# Designing an antibody Fv against a bacterial UPF0033 domain-containing protein

The target, a bacterial UPF0033 domain-containing protein: MPADIHCDAELDASGLNCPLPLLKAKLELNRLASGQVLKVIATDAGSQRDFRAFAELAGHQLLREEADQGQYRYWLRKK

The starting antibody Fv: VH: EVQLVQSGAEVKKPGASVKVSCKASGYTFTDFSMHWVRQAPGQGLEWIGGIYPDDGETYYRRKFQGRVTMTADTSTSTVYMELSSLRSEDTAVYYCARALGKGTYVFIHFEYWGQGTLVTVSS VL: DVQVTQSPSSLSASVGDRVTITCRSSQSLQYYEGFYALSWYLHKPGKAPQLLIYDASDRASGVPDRFSGSGSGTDFTLTISSLQPEDFATYYCLQYVNGPLTFGQGTKVEIK

The predicted pose of the binder on its target:
Amino acid sequence: MPADIHCDAELDASGLNCPLPLLKAKLELNRLASGQVLKVIATDAGSQRDFRAFAELAGHQLLREEADQGQYRYWLRKK
Amino acid sequence: EVQLVQSGAEVKKPGASVKVSCKASGYTFTDFSMHWVRQAPGQGLEWIGGIYPDDGETYYRRKFQGRVTMTADTSTSTVYMELSSLRSEDTAVYYCARALGKGTYVFIHFEYWGQGTLVTVSS
Amino acid sequence: DVQVTQSPSSLSASVGDRVTITCRSSQSLQYYEGFYALSWYLHKPGKAPQLLIYDASDRASGVPDRFSGSGSGTDFTLTISSLQPEDFATYYCLQYVNGPLTFGQGTKVEIK
Repeated sequence: MPADIHCDAELDASGLNCPLPLLKAKLELNRLASGQVLKVIATDAGSQRDFRAFAELAGHQLLREEADQGQYRYWLRKK
Repeated sequence: EVQLVQSGAEVKKPGASVKVSCKASGYTFTDFSMHWVRQAPGQGLEWIGGIYPDDGETYYRRKFQGRVTMTADTSTSTVYMELSSLRSEDTAVYYCARALGKGTYVFIHFEYWGQGTLVTVSS
Repeated sequence: DVQVTQSPSSLSASVGDRVTITCRSSQSLQYYEGFYALSWYLHKPGKAPQLLIYDASDRASGVPDRFSGSGSGTDFTLTISSLQPEDFATYYCLQYVNGPLTFGQGTKVEIK
């Protein structure tokens, strides 16, 4: 396992399907300040396109993506 | 970079059909829906319908049901909108616009648009 | 069908003015707790529409912070805090809570 990247908050969205992982991540990001990092854990493969597209739309920085064994992890830095 | 490039202007007679293309690049074509929006002279924006290229599912505004057909060609990353039985009130600029998600809900954010295609219907 | 109505249909303003445009929907645009399916677009003749605001209050990437959206339920507002020369355009709200997708009729912002 790679070393943990710093995060200021973590959301476990495992077992949730599109669009719920993204909506819950947006709620968590609204509670963060600019520059803070949210880690999201999801199990829906469709979340990869959702988080990539959301980061682009909102202007957040997708620092890291990981995928293994049906689990997806995203680190988003709030703009 | 995401680009949507539409086919050129068309001049048609009443009763004819027109087929407008929208070629997509810079993203995974089958991950997003494509929608068509038009603006007639002096009028506001009007949504016509949308298609999800992954499975070809379409959604049309009721007033266009029976006259519009949207198709997607995944091999060329191109969406087509065909409008039949043209009338003068169909004169408009037609835009394609990309959205995340299926159908008409939650992720319908039109961040990327084609340049527009003028369709003129005149006798 | 969900109807959305904008107000005013046109306005004249000077550079530096605060401009407020409203959008009222015939039913609630809430699609999830705290989320409202309303977006705002800017449209200039000869150009494609440009997304400004999504989910009622979120600015799209690259949109200047003088643009802000607010509101909930059925009543929504776009505010331009200090109008710039490039902001003279027609503005549209769009509801996407249910199909068919419906735009407001537009608000033309003209230079005084």

Residues are numbered sequentially along each chain, not by an antibody scheme. All structures and outcomes here are model predictions, not experimental results.

The site is largely helical. Heavy-chain V106 and F107 and light-chain Y31, Y32 and F35 cover a hydrophobic patch formed by target P19, L20, L22, L23 and L27. Beside it, target K26 forms salt bridges with light-chain D55 and D58. On a second stretch, the heavy chain meets target R49, D50, A53 and E56, and both chains touch target L57. The starting design serves as the current lead until a variant surpasses it.

Trial 1. The replacements are H to L at heavy-chain position 109 and A to F at light-chain position 60. The histidine rests against target L57, which the alanine only grazes. Predicted affinity decreases. The phenylalanine now lies against L57, but the new leucine hardly reaches it, and heavy-chain L100 loses target R49. The added contact probably fails to repay these losses.

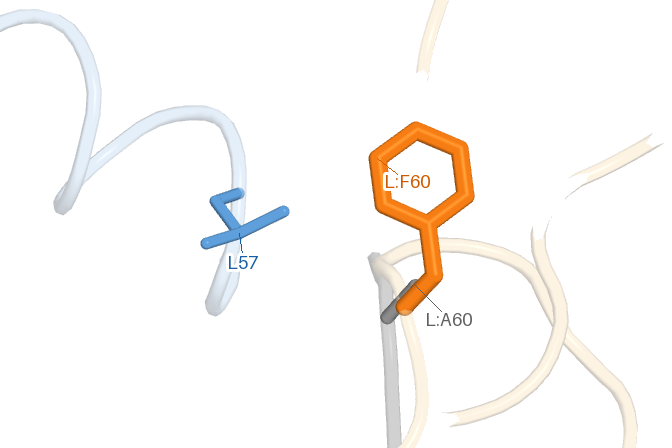
A to F at light-chain position 60 beside target L57, with the old side chain gray, the new one orange and the target blue. Throughout, dashed lines are the polar contacts of just the one model drawn; the discussion ignores those that don't recur across predictions.

Trial 2. F to I at heavy-chain position 107 accompanies two light-chain replacements, F to K at position 35 and D to E at position 58. Heavy-chain F107 touches target P19 and L22; light-chain F35 covers target L23, K26 and L27, and D58 pairs with that lysine. The variant is predicted to bind far worse. It has no reliable bound structure, so the cause is uncertain, though removing both rings plausibly exposes the hydrophobic patch.

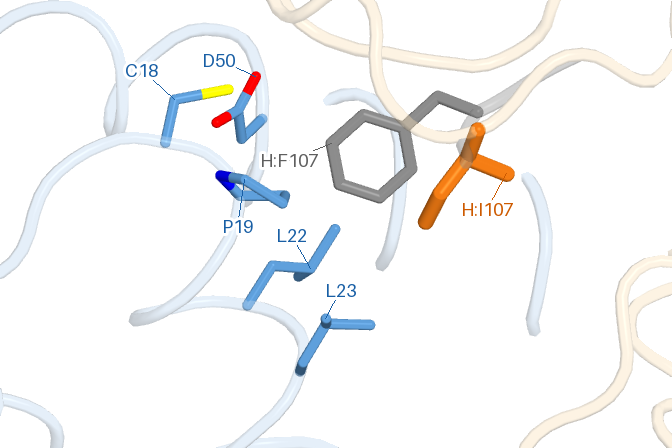
F to I at heavy-chain position 107, overlaid on the earlier pose near target P19 and L22.

Trial 3. This trial combines V to M at heavy-chain position 106 with Y to W at light-chain position 32 and F to E at light-chain position 35. The valine touches target P19, the tyrosine meets target L20 and L23 and hydrogen-bonds to K24, and the phenylalanine spans target L23, K26 and L27. By the score, the result is far inferior. Methionine keeps P19, tryptophan adds L27 but drops the hydrogen bond, and glutamate forms a salt bridge with K26 while losing L23. A charge among leucines may cost more than its salt bridge returns.

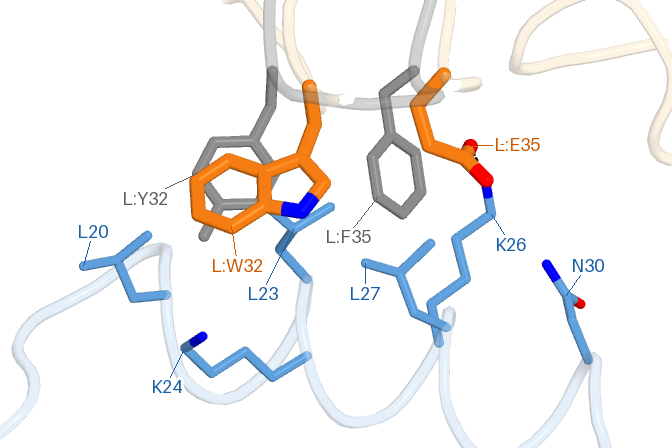
Y to W at light-chain position 32 and F to E at position 35, with target L20, L23, K24, K26 and L27.

Trial 4. The light chain receives Y to R at position 32 and F to M at position 35, whose rings together cover target L20, L23, K26 and L27. Predicted affinity decreases sharply. No dependable pose emerges. Arginine seems ill suited to this greasy surface, but its effect cannot be separated from methionine's.

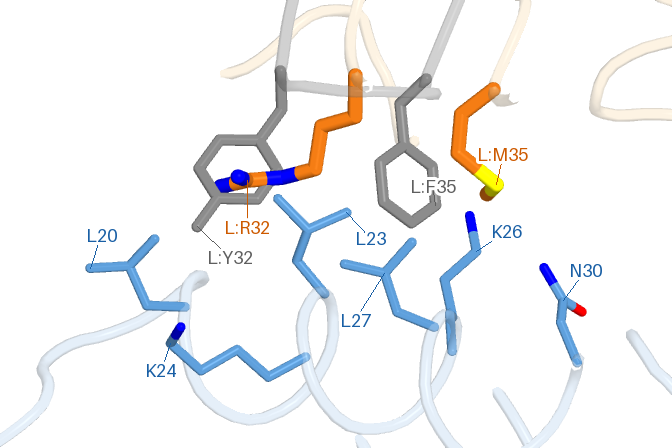
Y to R at light-chain position 32 and F to M at position 35, with target L20, L23, K26 and L27.

Trial 5. The replacements are F to Y at heavy-chain position 32, L to H at heavy-chain position 100 and Y to R at light-chain position 31. The old residues touch target A53, target R49 and D50, and target L23, respectively. This combination is predicted to bind much worse. Tyrosine keeps A53, histidine hydrogen-bonds to D50, and heavy-chain D31 and D54 gain salt bridges to R49, but the new arginine finds no lasting partner. The polar gains may not offset the lost cover on L23.

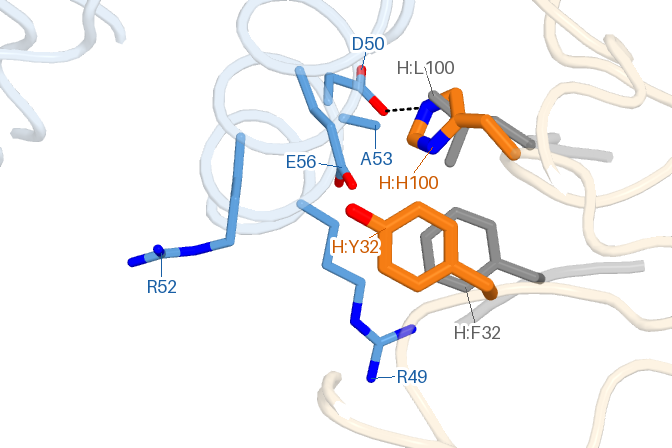
L to H at heavy-chain position 100 and F to Y at position 32, with target R49, D50 and A53.

Trial 6. D to Y at light-chain position 58 changes a residue salt-bridged to target K26. A large decrease in predicted affinity follows. The tyrosine hydrogen-bonds to target N30 instead, apparently a poor exchange for the ion pair in this design.

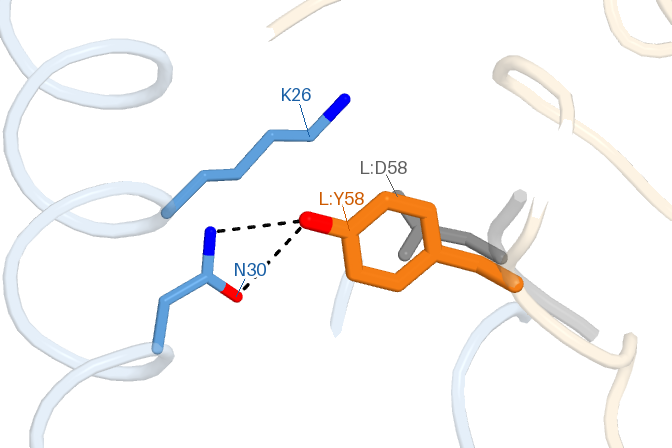
D to Y at light-chain position 58, with target K26 and N30.

Trial 7. V to W at heavy-chain position 106 is paired with S to F at light-chain position 61. The valine touches target P19, and the serine shares a backbone hydrogen bond with target L57. The variant is predicted to bind better and becomes the current lead. Tryptophan extends to target L23, while phenylalanine keeps the backbone bond and lies against target G59. Either ring could help by burying more surface.

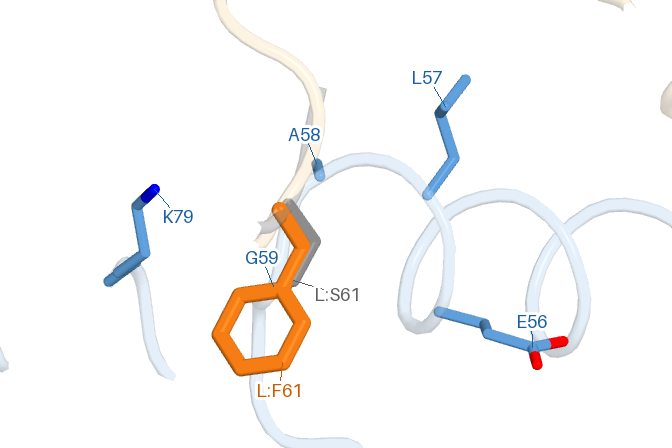
S to F at light-chain position 61, with target L57, G59 and K79.

Trial 8. The heavy chain receives W to V at position 106 and E to R at position 111. The tryptophan covers target P19 and L23; the glutamate touches target L57 and sits near the similarly charged target E56. Predicted affinity is essentially unchanged, so the current lead stays. Valine gives up L23, while arginine keeps L57 without the repulsion. The effects may cancel, or both may be small.

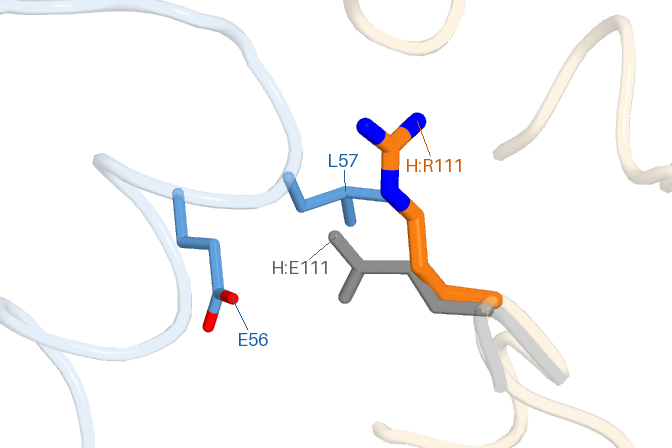
E to R at heavy-chain position 111, with target E56 and L57.

Trial 9. F to I at light-chain position 61 replaces the ring lying against target G59. The variant is far inferior by the score. Isoleucine keeps the backbone bond and touches target L57 and G59, although heavy-chain W106 loses target L23. A branched side chain may shift the fit, but the contacts do not explain so large a drop.

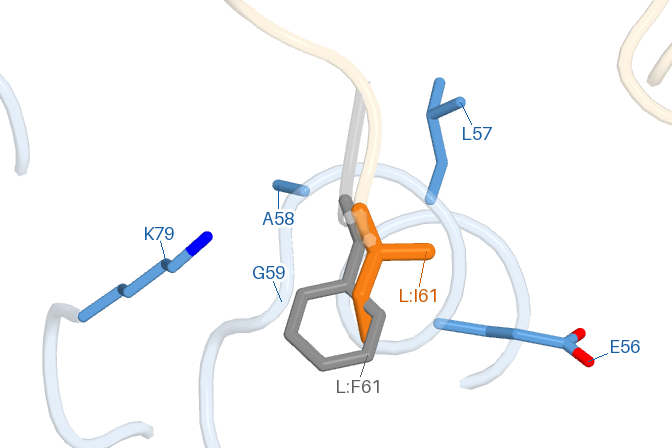
F to I at light-chain position 61, with target L57, G59 and K79.

Trial 10. K to F at heavy-chain position 102 changes a lysine that, in the current lead, presses against the likewise positive target R49. Predicted affinity decreases. The ring contacts target C18 and D50 instead. Heavy-chain W106 loses target L23 as light-chain F35 regains it, and light-chain D58 recovers its salt bridge to target K26. These mixed changes offer no clear cause.

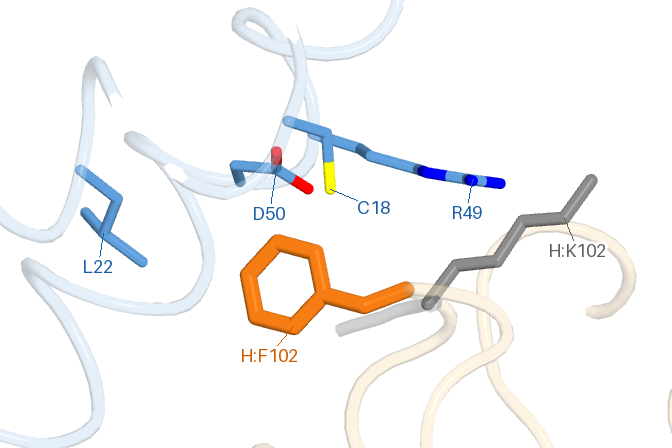
K to F at heavy-chain position 102, with target C18, R49 and D50.

Trial 11. The single replacement is F to R at light-chain position 35, where the ring rests on target K26 and L27. The variant is predicted to bind far worse. It cannot be placed reliably on the target, and a positive charge probably suits neither the lysine nor the leucine.

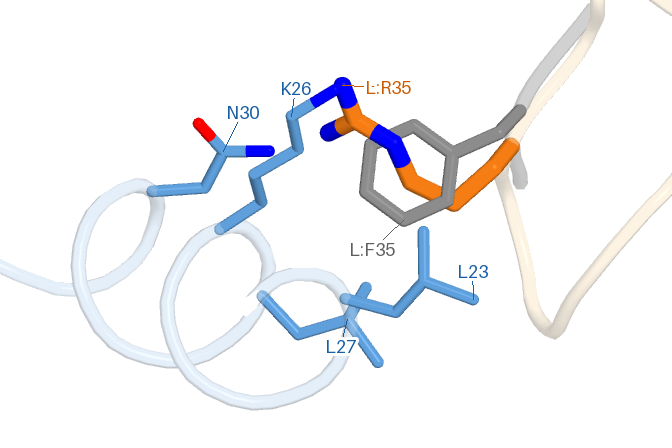
F to R at light-chain position 35, with target L23, K26 and L27.

Trial 12. D to N at heavy-chain position 31 comes with Y to S at light-chain position 54. The aspartate touches target R49, and the tyrosine, a framework residue, touches target L57. Predicted affinity decreases steeply. No trustworthy complex results; a gap beside L57 or weaker attraction to R49 could be responsible.

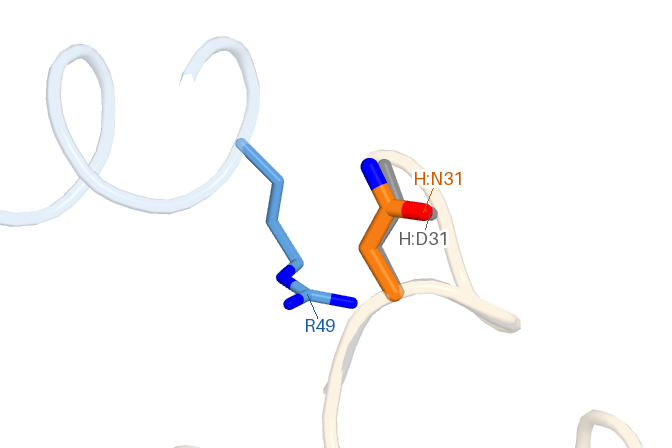
D to N at heavy-chain position 31, overlaid on the earlier pose beside target R49.

Trial 13. The heavy chain receives K to L at position 102 and E to R at position 111. Each old residue lies near a like charge, target R49 and E56 respectively. The variant is about level by the score and is not kept. Leucine still touches R49 and arginine touches target L57, while the neighboring contacts rearrange as in trial 10. That rearrangement may offset the relief of repulsion.

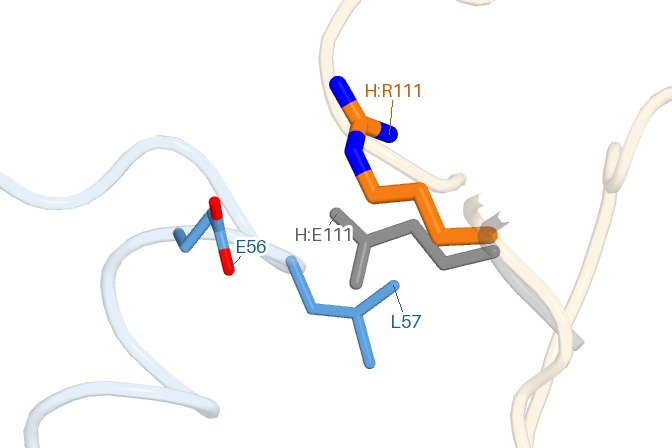
E to R at heavy-chain position 111, beside target E56 and L57.

Trial 14. W to L at heavy-chain position 106 joins Y to W at light-chain position 32 and Y to F at light-chain position 54. The old residues touch target P19 and L23, target L23, and target L57, respectively. The combination is predicted to bind worse. The new light-chain rings add target L20 and A58, but leucine only brushes P19. Thinner cover on the proline is one possible cause.

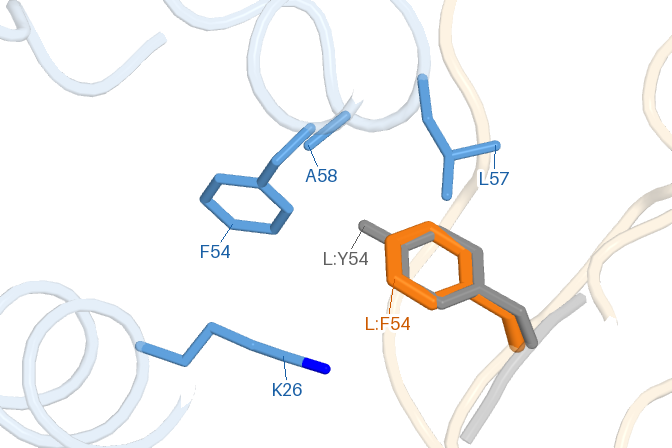
Y to F at light-chain position 54, with target F54, L57 and A58.

Trial 15. F to L at light-chain position 35 again replaces the ring on target K26 and L27. Predicted affinity holds roughly steady, and the current lead is retained. Leucine preserves both contacts, and light-chain Y54 gains target F54. Hydrophobic bulk therefore seems to matter more here than aromaticity.

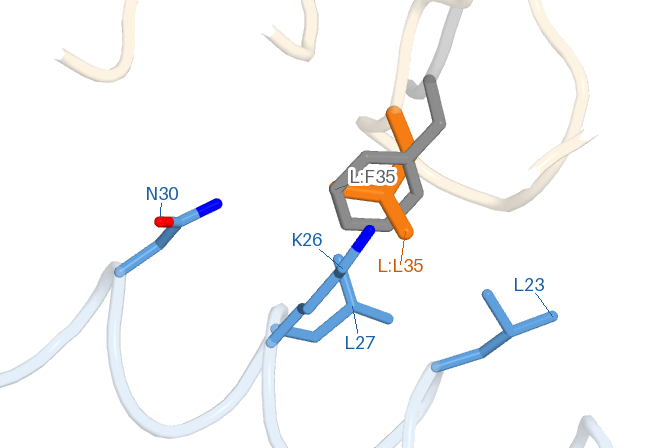
F to L at light-chain position 35, with target K26 and L27.

Trial 16. The light chain receives F to Q at position 35, A to F at position 60 and F to L at position 61. The first old residue covers target K26 and L27, the second grazes target L57, and the third bonds to the L57 backbone and touches target G59. By the score, the variant is far inferior. Glutamine hydrogen-bonds to K26 but loses L27, the new ring meets L57, and leucine loses the backbone bond. These losses probably outweigh new salt bridges from heavy-chain R98 to target E56 and light-chain D58 to target K26.

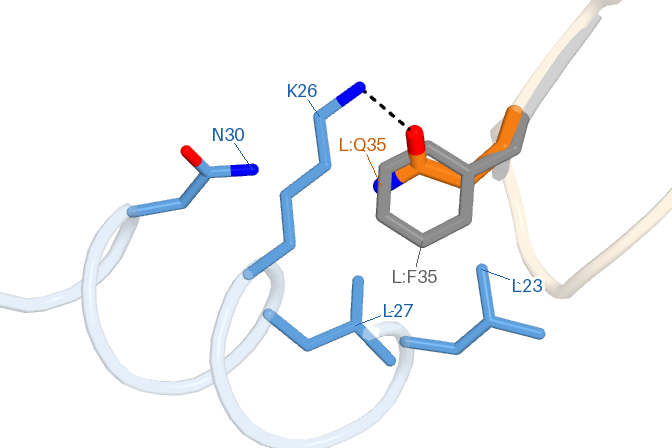
F to Q at light-chain position 35, with target K26 and L27.

Trial 17. W to V at heavy-chain position 106 accompanies G to M at light-chain position 34 and D to Y at light-chain position 58. The tryptophan covers target P19 and L23, while neither light-chain residue holds a steady contact in the current lead. Predicted affinity increases, and all three replacements carry forward. Valine keeps P19, methionine and light-chain E33 reach target L27, and tyrosine both hydrogen-bonds to and rests on target N30. Unlike in trial 6, the aspartate has no stable salt bridge to forfeit, which may explain the contrast, though no replacement is isolated.

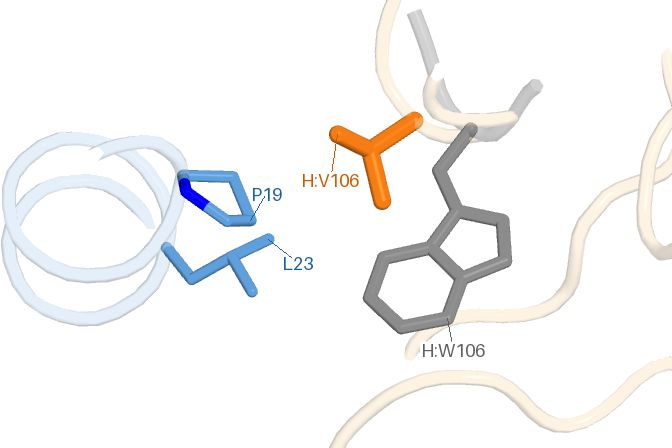
W to V at heavy-chain position 106, with target P19 and L23.

Trial 18. E to R at heavy-chain position 111 is made alone, changing the glutamate that touches target L57 near target E56. The variant is superior by the score and becomes the current lead. Arginine keeps L57, light-chain F61 gains target K79, and light-chain Y54 loses target A58. No new salt bridge appears, so relief of repulsion is the likely benefit, perhaps masked by the accompanying replacements or different background in trials 8 and 13.

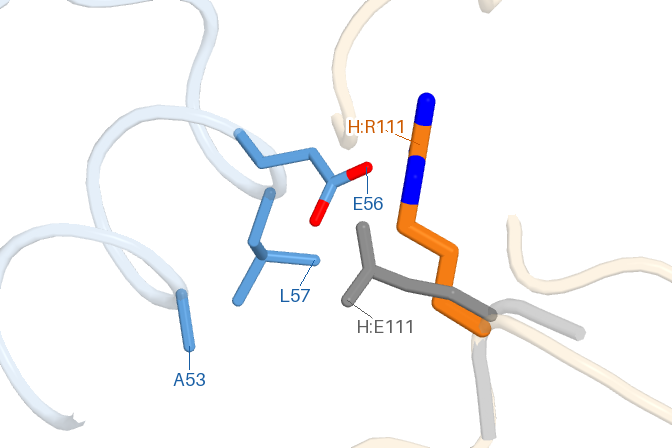
E to R at heavy-chain position 111, with target A53, E56 and L57.

The design from trial 18 is the best overall, with a confidently modelled interface, and is predicted to bind far better than the start. It differs by light-chain M34, Y58 and F61 and heavy-chain R111.

The final sequence: VH: EVQLVQSGAEVKKPGASVKVSCKASGYTFTDFSMHWVRQAPGQGLEWIGGIYPDDGETYYRRKFQGRVTMTADTSTSTVYMELSSLRSEDTAVYYCARALGKGTYVFIHFRYWGQGTLVTVSS VL: DVQVTQSPSSLSASVGDRVTITCRSSQSLQYYEMFYALSWYLHKPGKAPQLLIYDASYRAFGVPDRFSGSGSGTDFTLTISSLQPEDFATYYCLQYVNGPLTFGQGTKVEIK

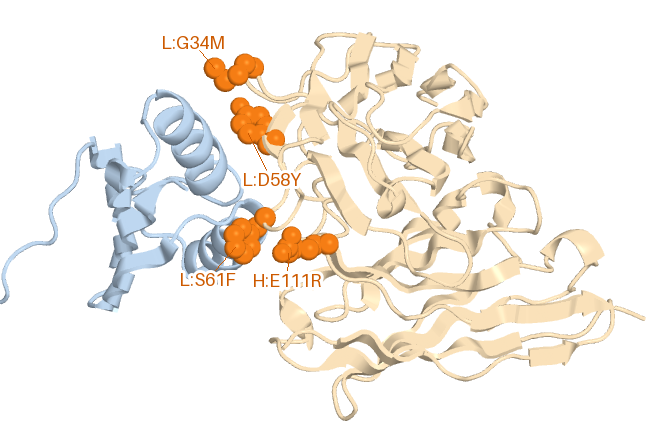
The whole final complex, with the target pale blue, the binder pale orange and side chains that differ from the start as orange spheres.

The predictions favor hydrophobic cover over target P19, L22, L23 and L27, supplied by heavy-chain V106 and F107 and light-chain Y32, M34 and F35. Light-chain position 35 accepts leucine as well as phenylalanine, and heavy-chain position 106 needs nothing larger than valine. Around target E56, L57 and G59, they favor light-chain Y54, light-chain F61 with its backbone hydrogen bond, heavy-chain H109 and Y112, and arginine over glutamate at heavy-chain position 111. Light-chain D55 retains the salt bridge to target K26, while heavy-chain D31, Y52 and L100 hold target R49.

The predictions disfavor charged or polar side chains at light-chain position 35 and isoleucine at light-chain position 61. Arginine at light-chain position 31 or 32 is also suspect, though tested only in combination. Tyrosine at light-chain position 58 depends on context, and appears acceptable where it displaces no steady salt bridge.